Engineer: The target is a transcobalamin-like C-terminal domain-containing protein from Planctomycetia, possibly just one domain of it. Its site consists of an exposed strand, the neighbouring loops and the end of a helix.

Target sequence: MSNRIFLLCCLFFVSLLNHSQTTAANQQSVTLQFEYGNGFSKQYKSIPITQGDTILDVMKAMQKHPQRILFKTRGTGKLTFIYEIDMISNEGRGKNWIFYVNGRRATIGVGAYKIKANDQVMWKYEVFQ

Starting 63-residue minibinder: VNEDKYVELKITQYANDPASHAAVRALRERLAKENGPLLEVRREPLGDKPGDYLWIFRMPFPF

Here is the predicted structure of the unmutated complex.
């Protein structure tokens, strides 16, 4: 019944192949998710990032594919503000695009938020509470 | 192998909403044309209502 024997066999590695030194790999990635509030959502996993990238940089990279994210901004640089995603605009007193990082609502803009490996970024089209 | 780079698109179909049926059909047709055999399609019941479904499309996202 138990498969413990297979597990132990996998651990008996007798290979003298060099223990691969961990080379600092630049294979950092993030997840980007969109909840549209109408039953549609998109999730992009394992998006590669480079040190120093902002959420805005990640959003711009997503524009190169047929399943790309379209968005509109105001301002520039660190003051950039996204007011429309995939032709769905902020309504002001109604639903707006609000982004969260690792379950917490962000308090700085997309052009200033420096992303880190394994960050989970979520945009939700919702009434601000 | 870089199998972890993907996008999932999820869309809800409601039994009593013809627009949602049309939206699912249009999305499925477009994704099938763009991705061919790489498109994975599944459908899950949505709640307890017969005919309400969550459609899930998974496909590579090349970076």
């Amino acid at each position: 019944m138990s498969n413990r024997i297979f597990l132990l066999c996998c651990l008996f590695f007798v290979s003298l192949l060099n223990h691969s030194q961990t080379t600092a790999a630049n294979q950092q990635s993030v997840t980007l998710q969109f909840e549209y509030g109408n039953g549609f959502s998109k999730q992009y996993k394992s998006i590669p990032i480079t040190q120093g990238d902002t959420i805005l940089d990640v959003m711009k990279a997503m524009q190169k594919h047929p399943q790309r994210i379209l968005f509109k901004t105001r301002g520039t640089g660190k003051l950039t503000f996204i007011y429309e995603i995939d032709m769905i605009s902020n309504e002001g007193r109604g639903k707006n695009w609000i982004f969260y990082v690792n379950g917490r609502r962000a308090t700085i803009g997309v052009g200033a938020y420096k992303i880190k490996a394994n960050d989970q970024v979520m945009w939700k089209y919702e009434v601000f509470q | 192998v870089n199998e972890d780079k993907y996008v999932e698109l999820k869309i809800t179909q409601y039994a009593n909403d013809p627009a949602s049926h049309a939206a699912v059909r249009a999305l499925r047709e477009r994704l099938a044309k763009e991705n061919g055999p790489l498109l994975e399609v599944r459908r899950e019941p949505l709640g307890d209502k017969p005919g309400d479904y969550l459609w899930i499309f998974r496909m590579p996202f090349p970076f």

Analyst: All the structures and binding outcomes here are computed estimates, and none has been measured. The binder's first strand pairs with the target through backbone hydrogen bonds to target Gly39, Ser41, Gln43 and Lys45. The binder's helix and third strand meet target Gln67, while its tail lies against target Tyr44, Pro48, Met62 and His65.

Engineer: Take the binder swaps Thr12→Pro, Phe61→Ile and Phe63→Ala. Thr12 hydrogen-bonds to target Gly39, Phe61 touches target Tyr44, Met62 and His65, and Phe63 rests on target Pro48. Does the binder become less sticky?

Analyst: No, it is predicted to become stickier, making this our baseline, the design that further swaps build on. The pose shifts. Pro12 touches target Gly39 without hydrogen bonds, Ile61 keeps target Tyr44 and His65, and Ala63 has no lasting contact. Proline may stiffen the strand's end, but no swap can be credited alone.

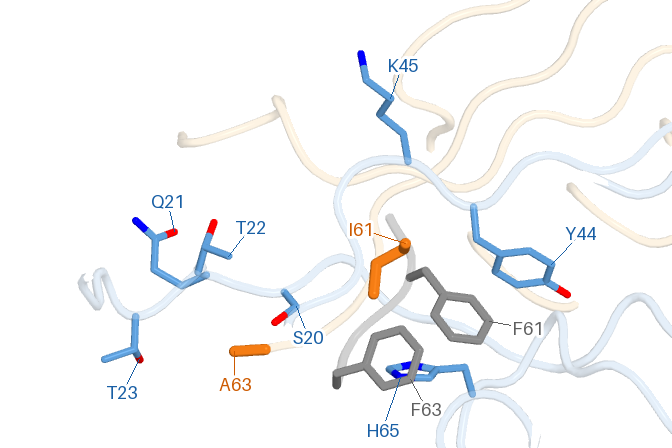
Phe61→Ile and Phe63→Ala near target Tyr44, Lys45 and His65, with old side chains gray, new ones orange and target residues blue. These views use one predicted model apiece and draw its polar contacts as dashes; the discussion ignores those that don't recur across predictions.

Engineer: Binder Lys5 now lies against target Ser46 and Pro48, while Asp17 has no stable partner. Should Lys5→Gln with Asp17→Trp be avoided?

Analyst: Yes, predicted binding drops sharply, and no reliable complex emerges. Losing the lysine's packing or introducing a bulky tryptophan could be responsible.

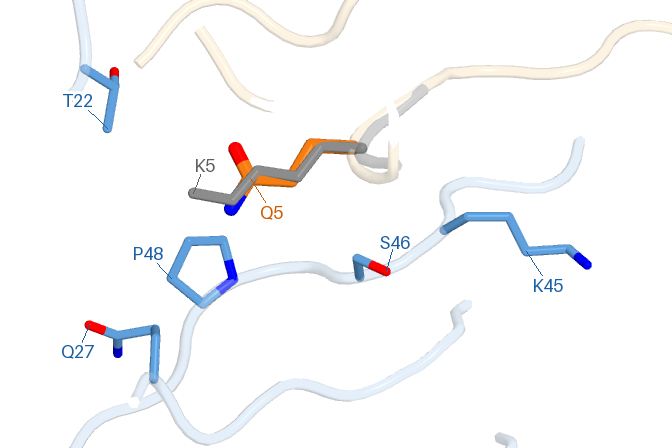
Lys5→Gln beside target Lys45, Ser46 and Pro48.

Engineer: Binder Glu8 pairs its backbone with target Gln43, and binder Leu27 grazes target Phe40. What is the expected affinity change for Glu8→Phe with Leu27→Phe?

Analyst: A large decrease, with the binder's placement uncertain. Phenylalanine can make the same backbone bonds as glutamate, so that contact alone doesn't explain it.

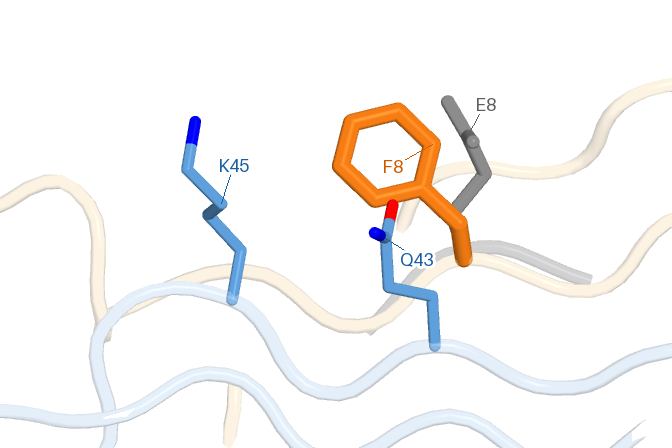
Glu8→Phe with target Gln43 and Lys45, overlaid on the baseline pose.

Engineer: What are Val1→Thr, Lys5→Tyr and Glu8→Lys likely to do to binding? Val1 has no regular contact, Lys5 meets target Ser46 and Pro48, and Glu8 pairs with target Gln43.

Analyst: Likely diminish it greatly, as the prediction finds no convincing pose. Reversing the charge at binder position 8 might repel target Lys45, though the other swaps cloud that reading.

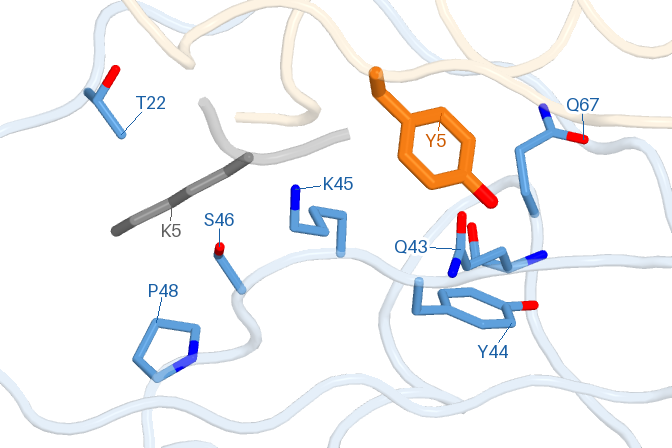
Lys5→Tyr near target Lys45, Ser46 and Pro48, overlaid on the baseline pose.

Engineer: Consider Pro12→Val, Arg30→Glu and Leu31→Tyr. Pro12 sits on target Gly39, Arg30 skims target Val14, and Leu31 leans on target Gln67. Is this harmful or helpful to the complex?

Analyst: Very harmful, by prediction, and the binder has no dependable position. Lost proline rigidity or a disturbed helix could each contribute.

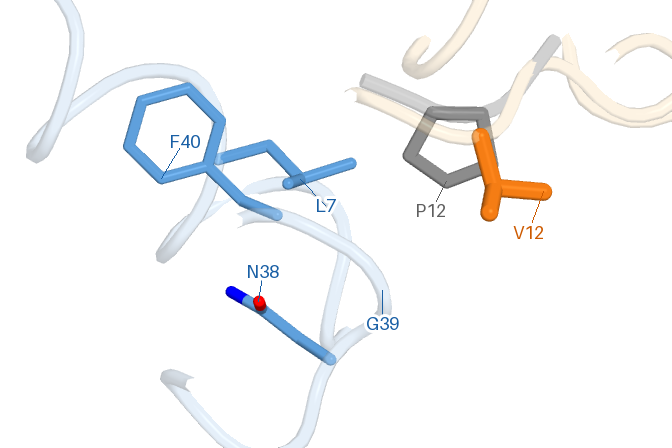
Pro12→Val near target Asn38, Gly39 and Phe40, overlaid on the baseline pose.

Engineer: Now Lys5→Asp, Leu9→Ile, Tyr14→Arg and Ile61→Phe. Lys5 contacts target Ser46 and Pro48, Leu9 meets target Phe40, Tyr14 has no steady partner, and Ile61 touches target Tyr44 and His65. Is this variant less sticky?

Analyst: No, it is modelled as stickier and becomes the baseline. In a shifted pose, Ile9 meets target Phe40 and Lys42, Phe61 covers target Tyr44, Lys45 and Ile47, and binder Pro62 reaches target Pro66. Asp5 only brushes target Lys45 and Ser46, as Arg14 does target Asn38. Better strand and tail packing is plausible, but the contributions can't be separated.

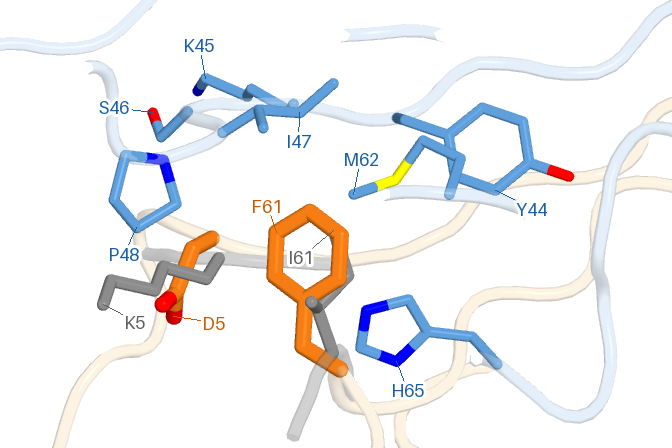
Ile61→Phe and Lys5→Asp with target Tyr44, Lys45, Ser46, Ile47 and His65.

Engineer: With binder Asp5 brushing target Lys45 and Ser46, and binder Ala63 holding nothing, should Asp5→Lys with Ala63→Phe be avoided?

Analyst: No, the pair boosts predicted binding and is carried forward. Lys5 makes the same faint contacts, while Phe63 settles against target Ile47 and Pro48. Binder Leu31, Phe61 and Pro62 lose target Gln67, Lys45 and Pro66, respectively. Covering nonpolar surface with a ring may outweigh those losses, although the charge change could also matter.

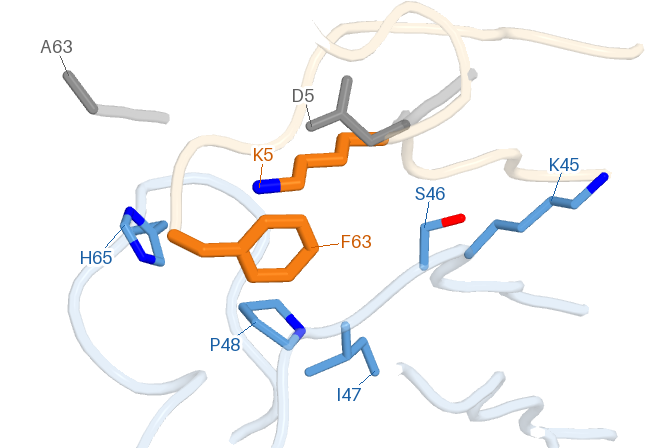
Ala63→Phe and Asp5→Lys with target Lys45, Ser46, Ile47 and Pro48.

Engineer: Binder Lys10 shares a backbone hydrogen bond with target Ser41. What affinity change is expected for Lys10→Asp?

Analyst: A large decrease, leaving no trustworthy pose. Aspartate generally suits strands poorly, so it may unsettle the pairing. A side chain can matter even where the contact runs through the backbone.

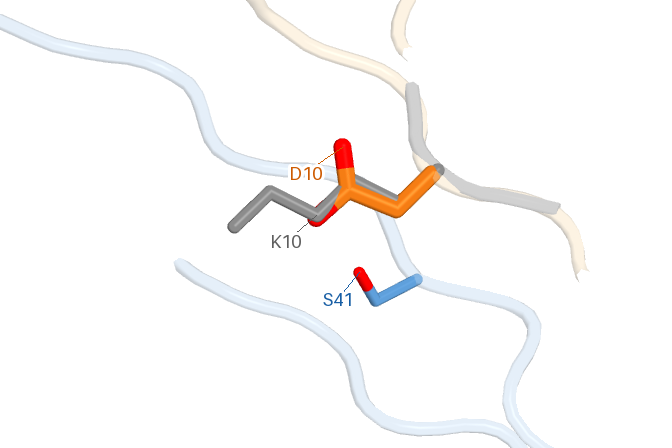
Lys10→Asp opposite target Ser41, overlaid on the baseline pose.

Engineer: Met59, in the binder's third strand, rests against target Gln67. What's Met59→Asp likely to do to binding?

Analyst: Diminish it, according to the prediction. Asp59 does hydrogen-bond to target Gln67, but that may not repay the lost packing and the cost of stripping water from a charged group.

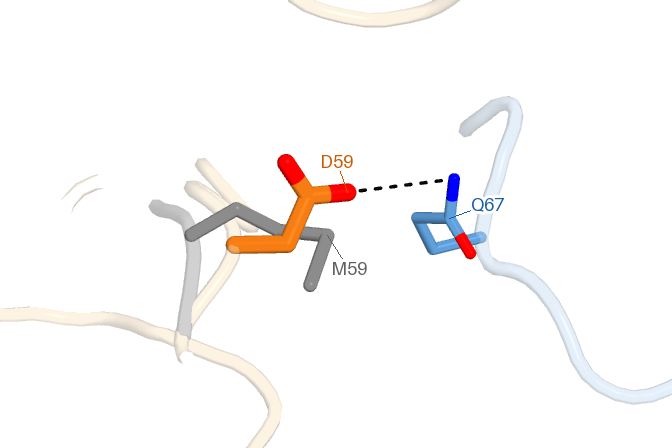
Met59→Asp beside target Gln67.

Engineer: Take Asp4→Asn, Val7→Asp and Leu31→Tyr. Asp4 hydrogen-bonds to target Ser46, Val7 sits against target Tyr44 and Gln67, and Leu31 just reaches that glutamine. Harmful or helpful?

Analyst: Strongly harmful in the model, with no credible docking. Putting a charge where valine meets an aromatic ring is a reasonable suspect, though it isn't isolated here.

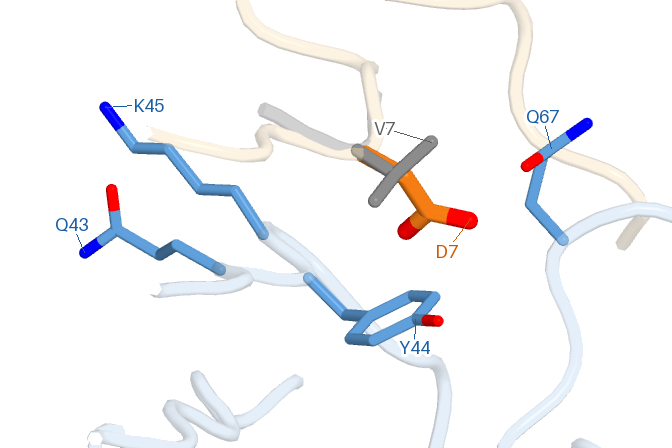
Val7→Asp near target Tyr44 and Gln67, overlaid on the baseline pose.

Engineer: Next come Val7→Ile, Lys10→Glu, Pro12→Ile and Phe63→Val. Val7 touches target Tyr44 and Gln67, Lys10 pairs with target Ser41, Pro12 meets target Gly39, and Phe63 covers target Ile47 and Pro48. Does the binder lose stickiness?

Analyst: Yes, it is predicted to be far less sticky and can't be placed with confidence. Strand and tail change together, so either could be the cause.

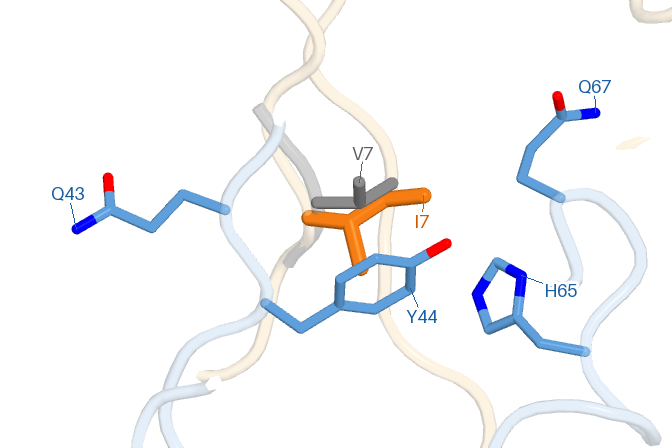
Val7→Ile with target Gln43, Tyr44, His65 and Gln67.

Engineer: Phe61, in the binder's tail, contacts target Tyr44, Met62, His65 and Gln67. Should Phe61→Asn be avoided?

Analyst: No, it boosts predicted binding greatly and joins the baseline. Asn61 hydrogen-bonds to the backbone of target Lys45 and Ser46, and to target His65. Binder Pro62 gains target Pro66, and binder Phe63 gains target Ala61. The small amide seems to satisfy polar groups that a phenyl ring cannot, while letting the tail settle.

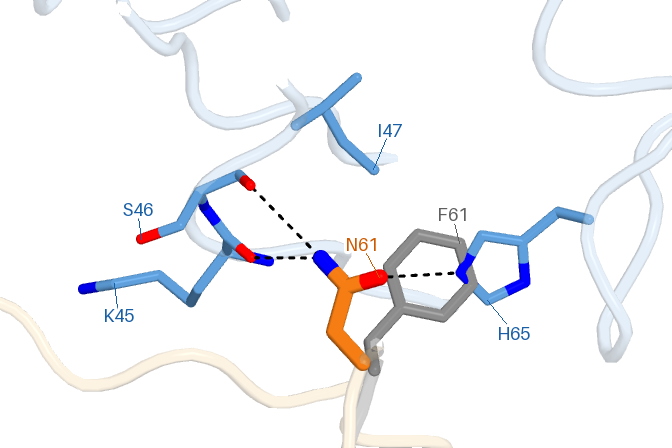
Phe61→Asn with target Lys45, Ser46, Ile47 and His65.

Engineer: Binder Ile9 lies against target Phe40, and binder Met59 against target Gln67. What is the expected affinity change for Ile9→Tyr with Met59→Leu?

Analyst: A large decrease. Tyr9 touches target Phe40 and Lys42 and hydrogen-bonds to target Gln67, which also contacts Leu59 and gains a bond from binder Asn35. However, binder Val7 and Arg30 lose that glutamine, and binder Asn61 loses target Ser46. The bulkier tyrosine may displace better interactions.

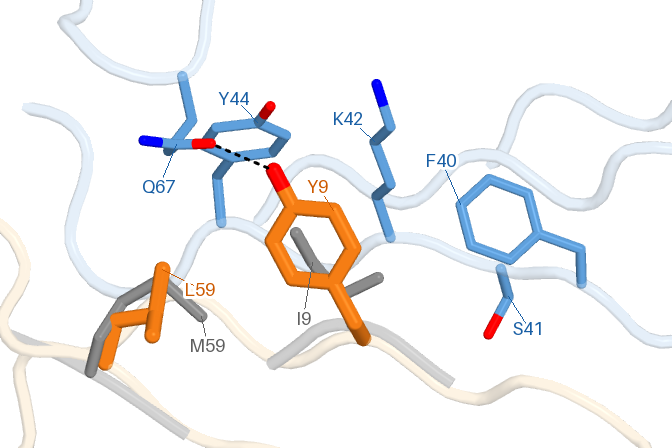
Ile9→Tyr and Met59→Leu near target Phe40, Lys42 and Gln67.

Engineer: What are Glu8→His and Asn35→Gln likely to do? Glu8 pairs with target Gln43, and Asn35, in the helix, grazes target Gln67.

Analyst: They are predicted to diminish binding greatly. Both new residues keep those contacts, and the tail gains some, but binder Tyr6 loses its backbone bond and packing with target Lys45, and binder Lys5 leaves target Ser46. Perhaps the glutamate's charge helps hold this stretch near the target lysine.

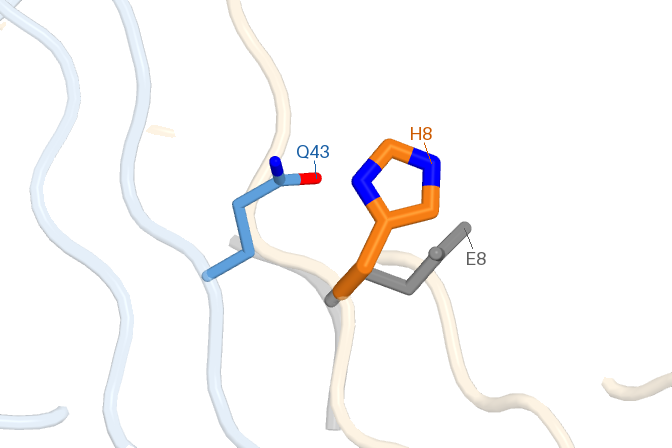
Glu8→His opposite target Gln43.

Engineer: Consider Ile11→Val, Arg30→Met and Asn61→Tyr. Ile11 touches target Phe40, Arg30 hydrogen-bonds to target Gln67, and Asn61 bonds to target Lys45, Ser46 and His65. Is the variant harmful or helpful?

Analyst: Very harmful, as computed. Val11 keeps its contact, but Met30 has no lasting one. Tyr61 retains only the bond to target Lys45, while pressing against it and target Ile47, Met62 and His65. Extra packing probably fails to replace the missing hydrogen bonds.

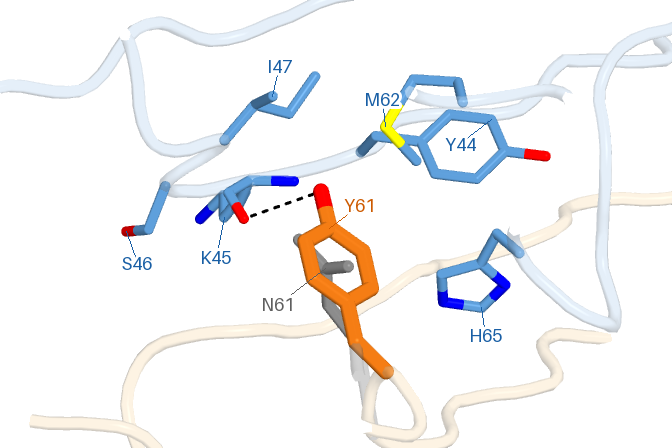
Asn61→Tyr among target Lys45, Ser46, Ile47, Met62 and His65.

Engineer: Binder Val7 meets target Tyr44 and Gln67, and binder Ile9 meets target Phe40. With Val7→Ile and Ile9→Leu, is the binder less sticky?

Analyst: Yes, far less in the prediction. The pose moves, and although Ile7 keeps the same partners, Leu9 meets target Phe13 and Lys42 instead. Binder Arg30, Glu34 and Met59 all lose target Gln67. Shape appears to matter here even between similar nonpolar residues.

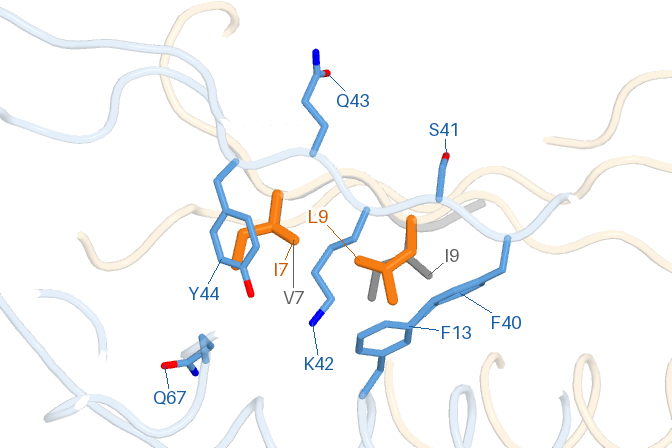
Val7→Ile and Ile9→Leu with target Phe13, Phe40, Lys42, Tyr44 and Gln67.

Engineer: Should Glu3→Asp, Lys10→Arg, Glu34→Asn and Phe63→Val together be avoided? Glu3 skims target Lys45, Lys10 pairs with target Ser41, Glu34 hydrogen-bonds to target Gln67, and Phe63 nestles among target Pro48, Ala61, Lys64 and His65.

Analyst: Yes, modelled binding drops steeply, with no well-defined pose. Valine may be too small to fill the ring's place, and asparagine too short to reach the glutamine, but neither is tested alone.

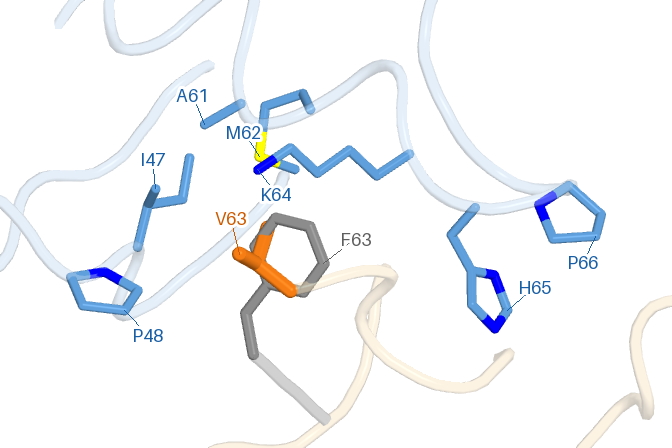
Phe63→Val among target Pro48, Ala61, Lys64 and His65.

Engineer: Now combine Glu3→Asp and Lys10→Arg with Asn61→Phe and Phe63→Ala. Glu3, Lys10 and Phe63 start with those same contacts, and Asn61 bonds to target Lys45, Ser46 and His65. What affinity change is expected?

Analyst: A large decrease. Arg10 preserves the backbone pairing, while Asp3 and Ala63 make no steady contact. Phe61 touches target Ile47, Met62 and His65 without hydrogen bonds, and binder Arg30 loses target Gln67. Giving up both the tail's polar bonds and its terminal ring is the likeliest explanation.

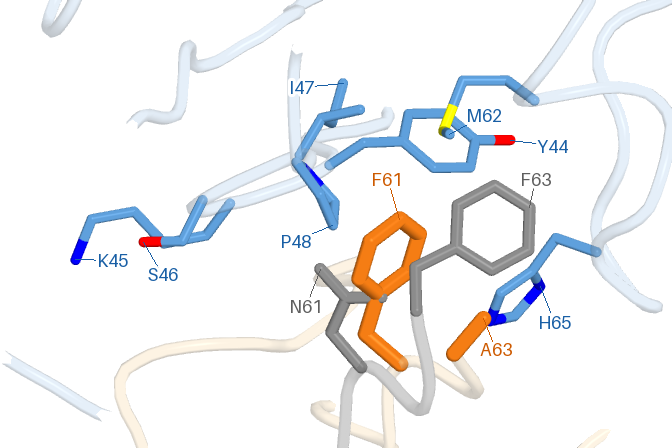
Asn61→Phe and Phe63→Ala near target Lys45, Ser46, Ile47, Pro48, Met62 and His65.

Engineer: Lys5, in the binder's opening loop, rests on target Ser46. Is Lys5→Leu harmful or helpful?

Analyst: It is predicted to be very harmful. Leu5 finds no stable partner. Although the tail gains some packing, binder Val7 and Arg30 lose target Gln67, and binder Asn61 loses target Ser46. Since aspartate appears here in an improved variant, this position may prefer a water-friendly side chain without strictly needing a positive one.

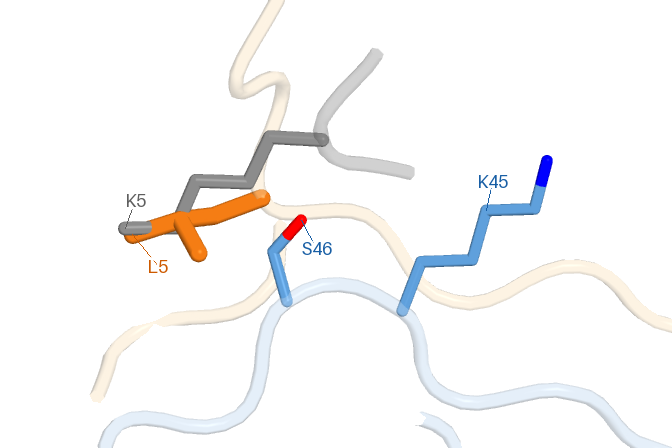
Lys5→Leu beside target Lys45 and Ser46.

Engineer: Which design comes out best overall?

Analyst: The baseline established by Phe61→Asn, which also differs from the start by Leu9→Ile, Thr12→Pro and Tyr14→Arg. It is predicted to bind far better than the start, with a confidently modelled interface.

Its sequence: VNEDKYVEIKIPQRANDPASHAAVRALRERLAKENGPLLEVRREPLGDKPGDYLWIFRMPNPF

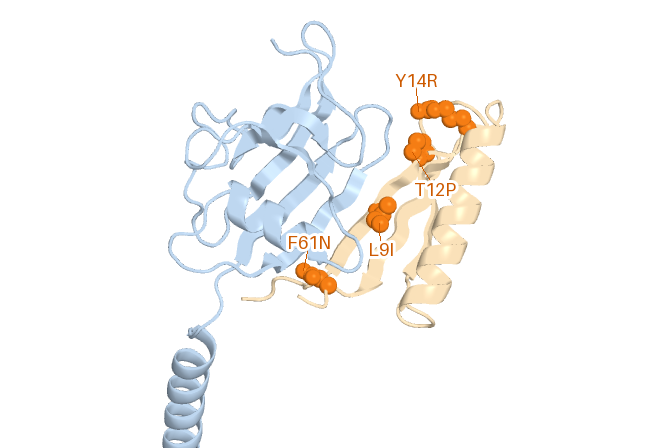
The final complex, with the target pale blue, the binder pale orange and side chains that differ from the start as orange spheres.

Engineer: So what does this target want from a binder?

Analyst: The predictions favor a strand whose Tyr6, Glu8 and Lys10 pair with the backbone of target Lys45, Gln43 and Ser41. Alternating with them are compact, branched nonpolar side chains, Val7 against target Tyr44 and Gln67, and Ile9 and Ile11 against target Phe40. Binder Asp4 and Lys5 meet target Ser46 at one end, and binder Pro12 meets target Gly39 and Phe40 at the other.

In the tail, they favor a small hydrogen-bonding residue at position 61, where asparagine gives the clearest single gain, and a ring at 63 against target Pro48 and the target helix. Around target Gln67, they favor hydrogen bonds from binder Arg30 and Glu34, with packing from binder Met59.

Single swaps argue against aspartate at binder positions 10 and 59, leucine at 5 and phenylalanine at 61. With less certainty, combined swaps argue against replacing Glu8, reshaping Val7 or Ile9, or shrinking Phe63.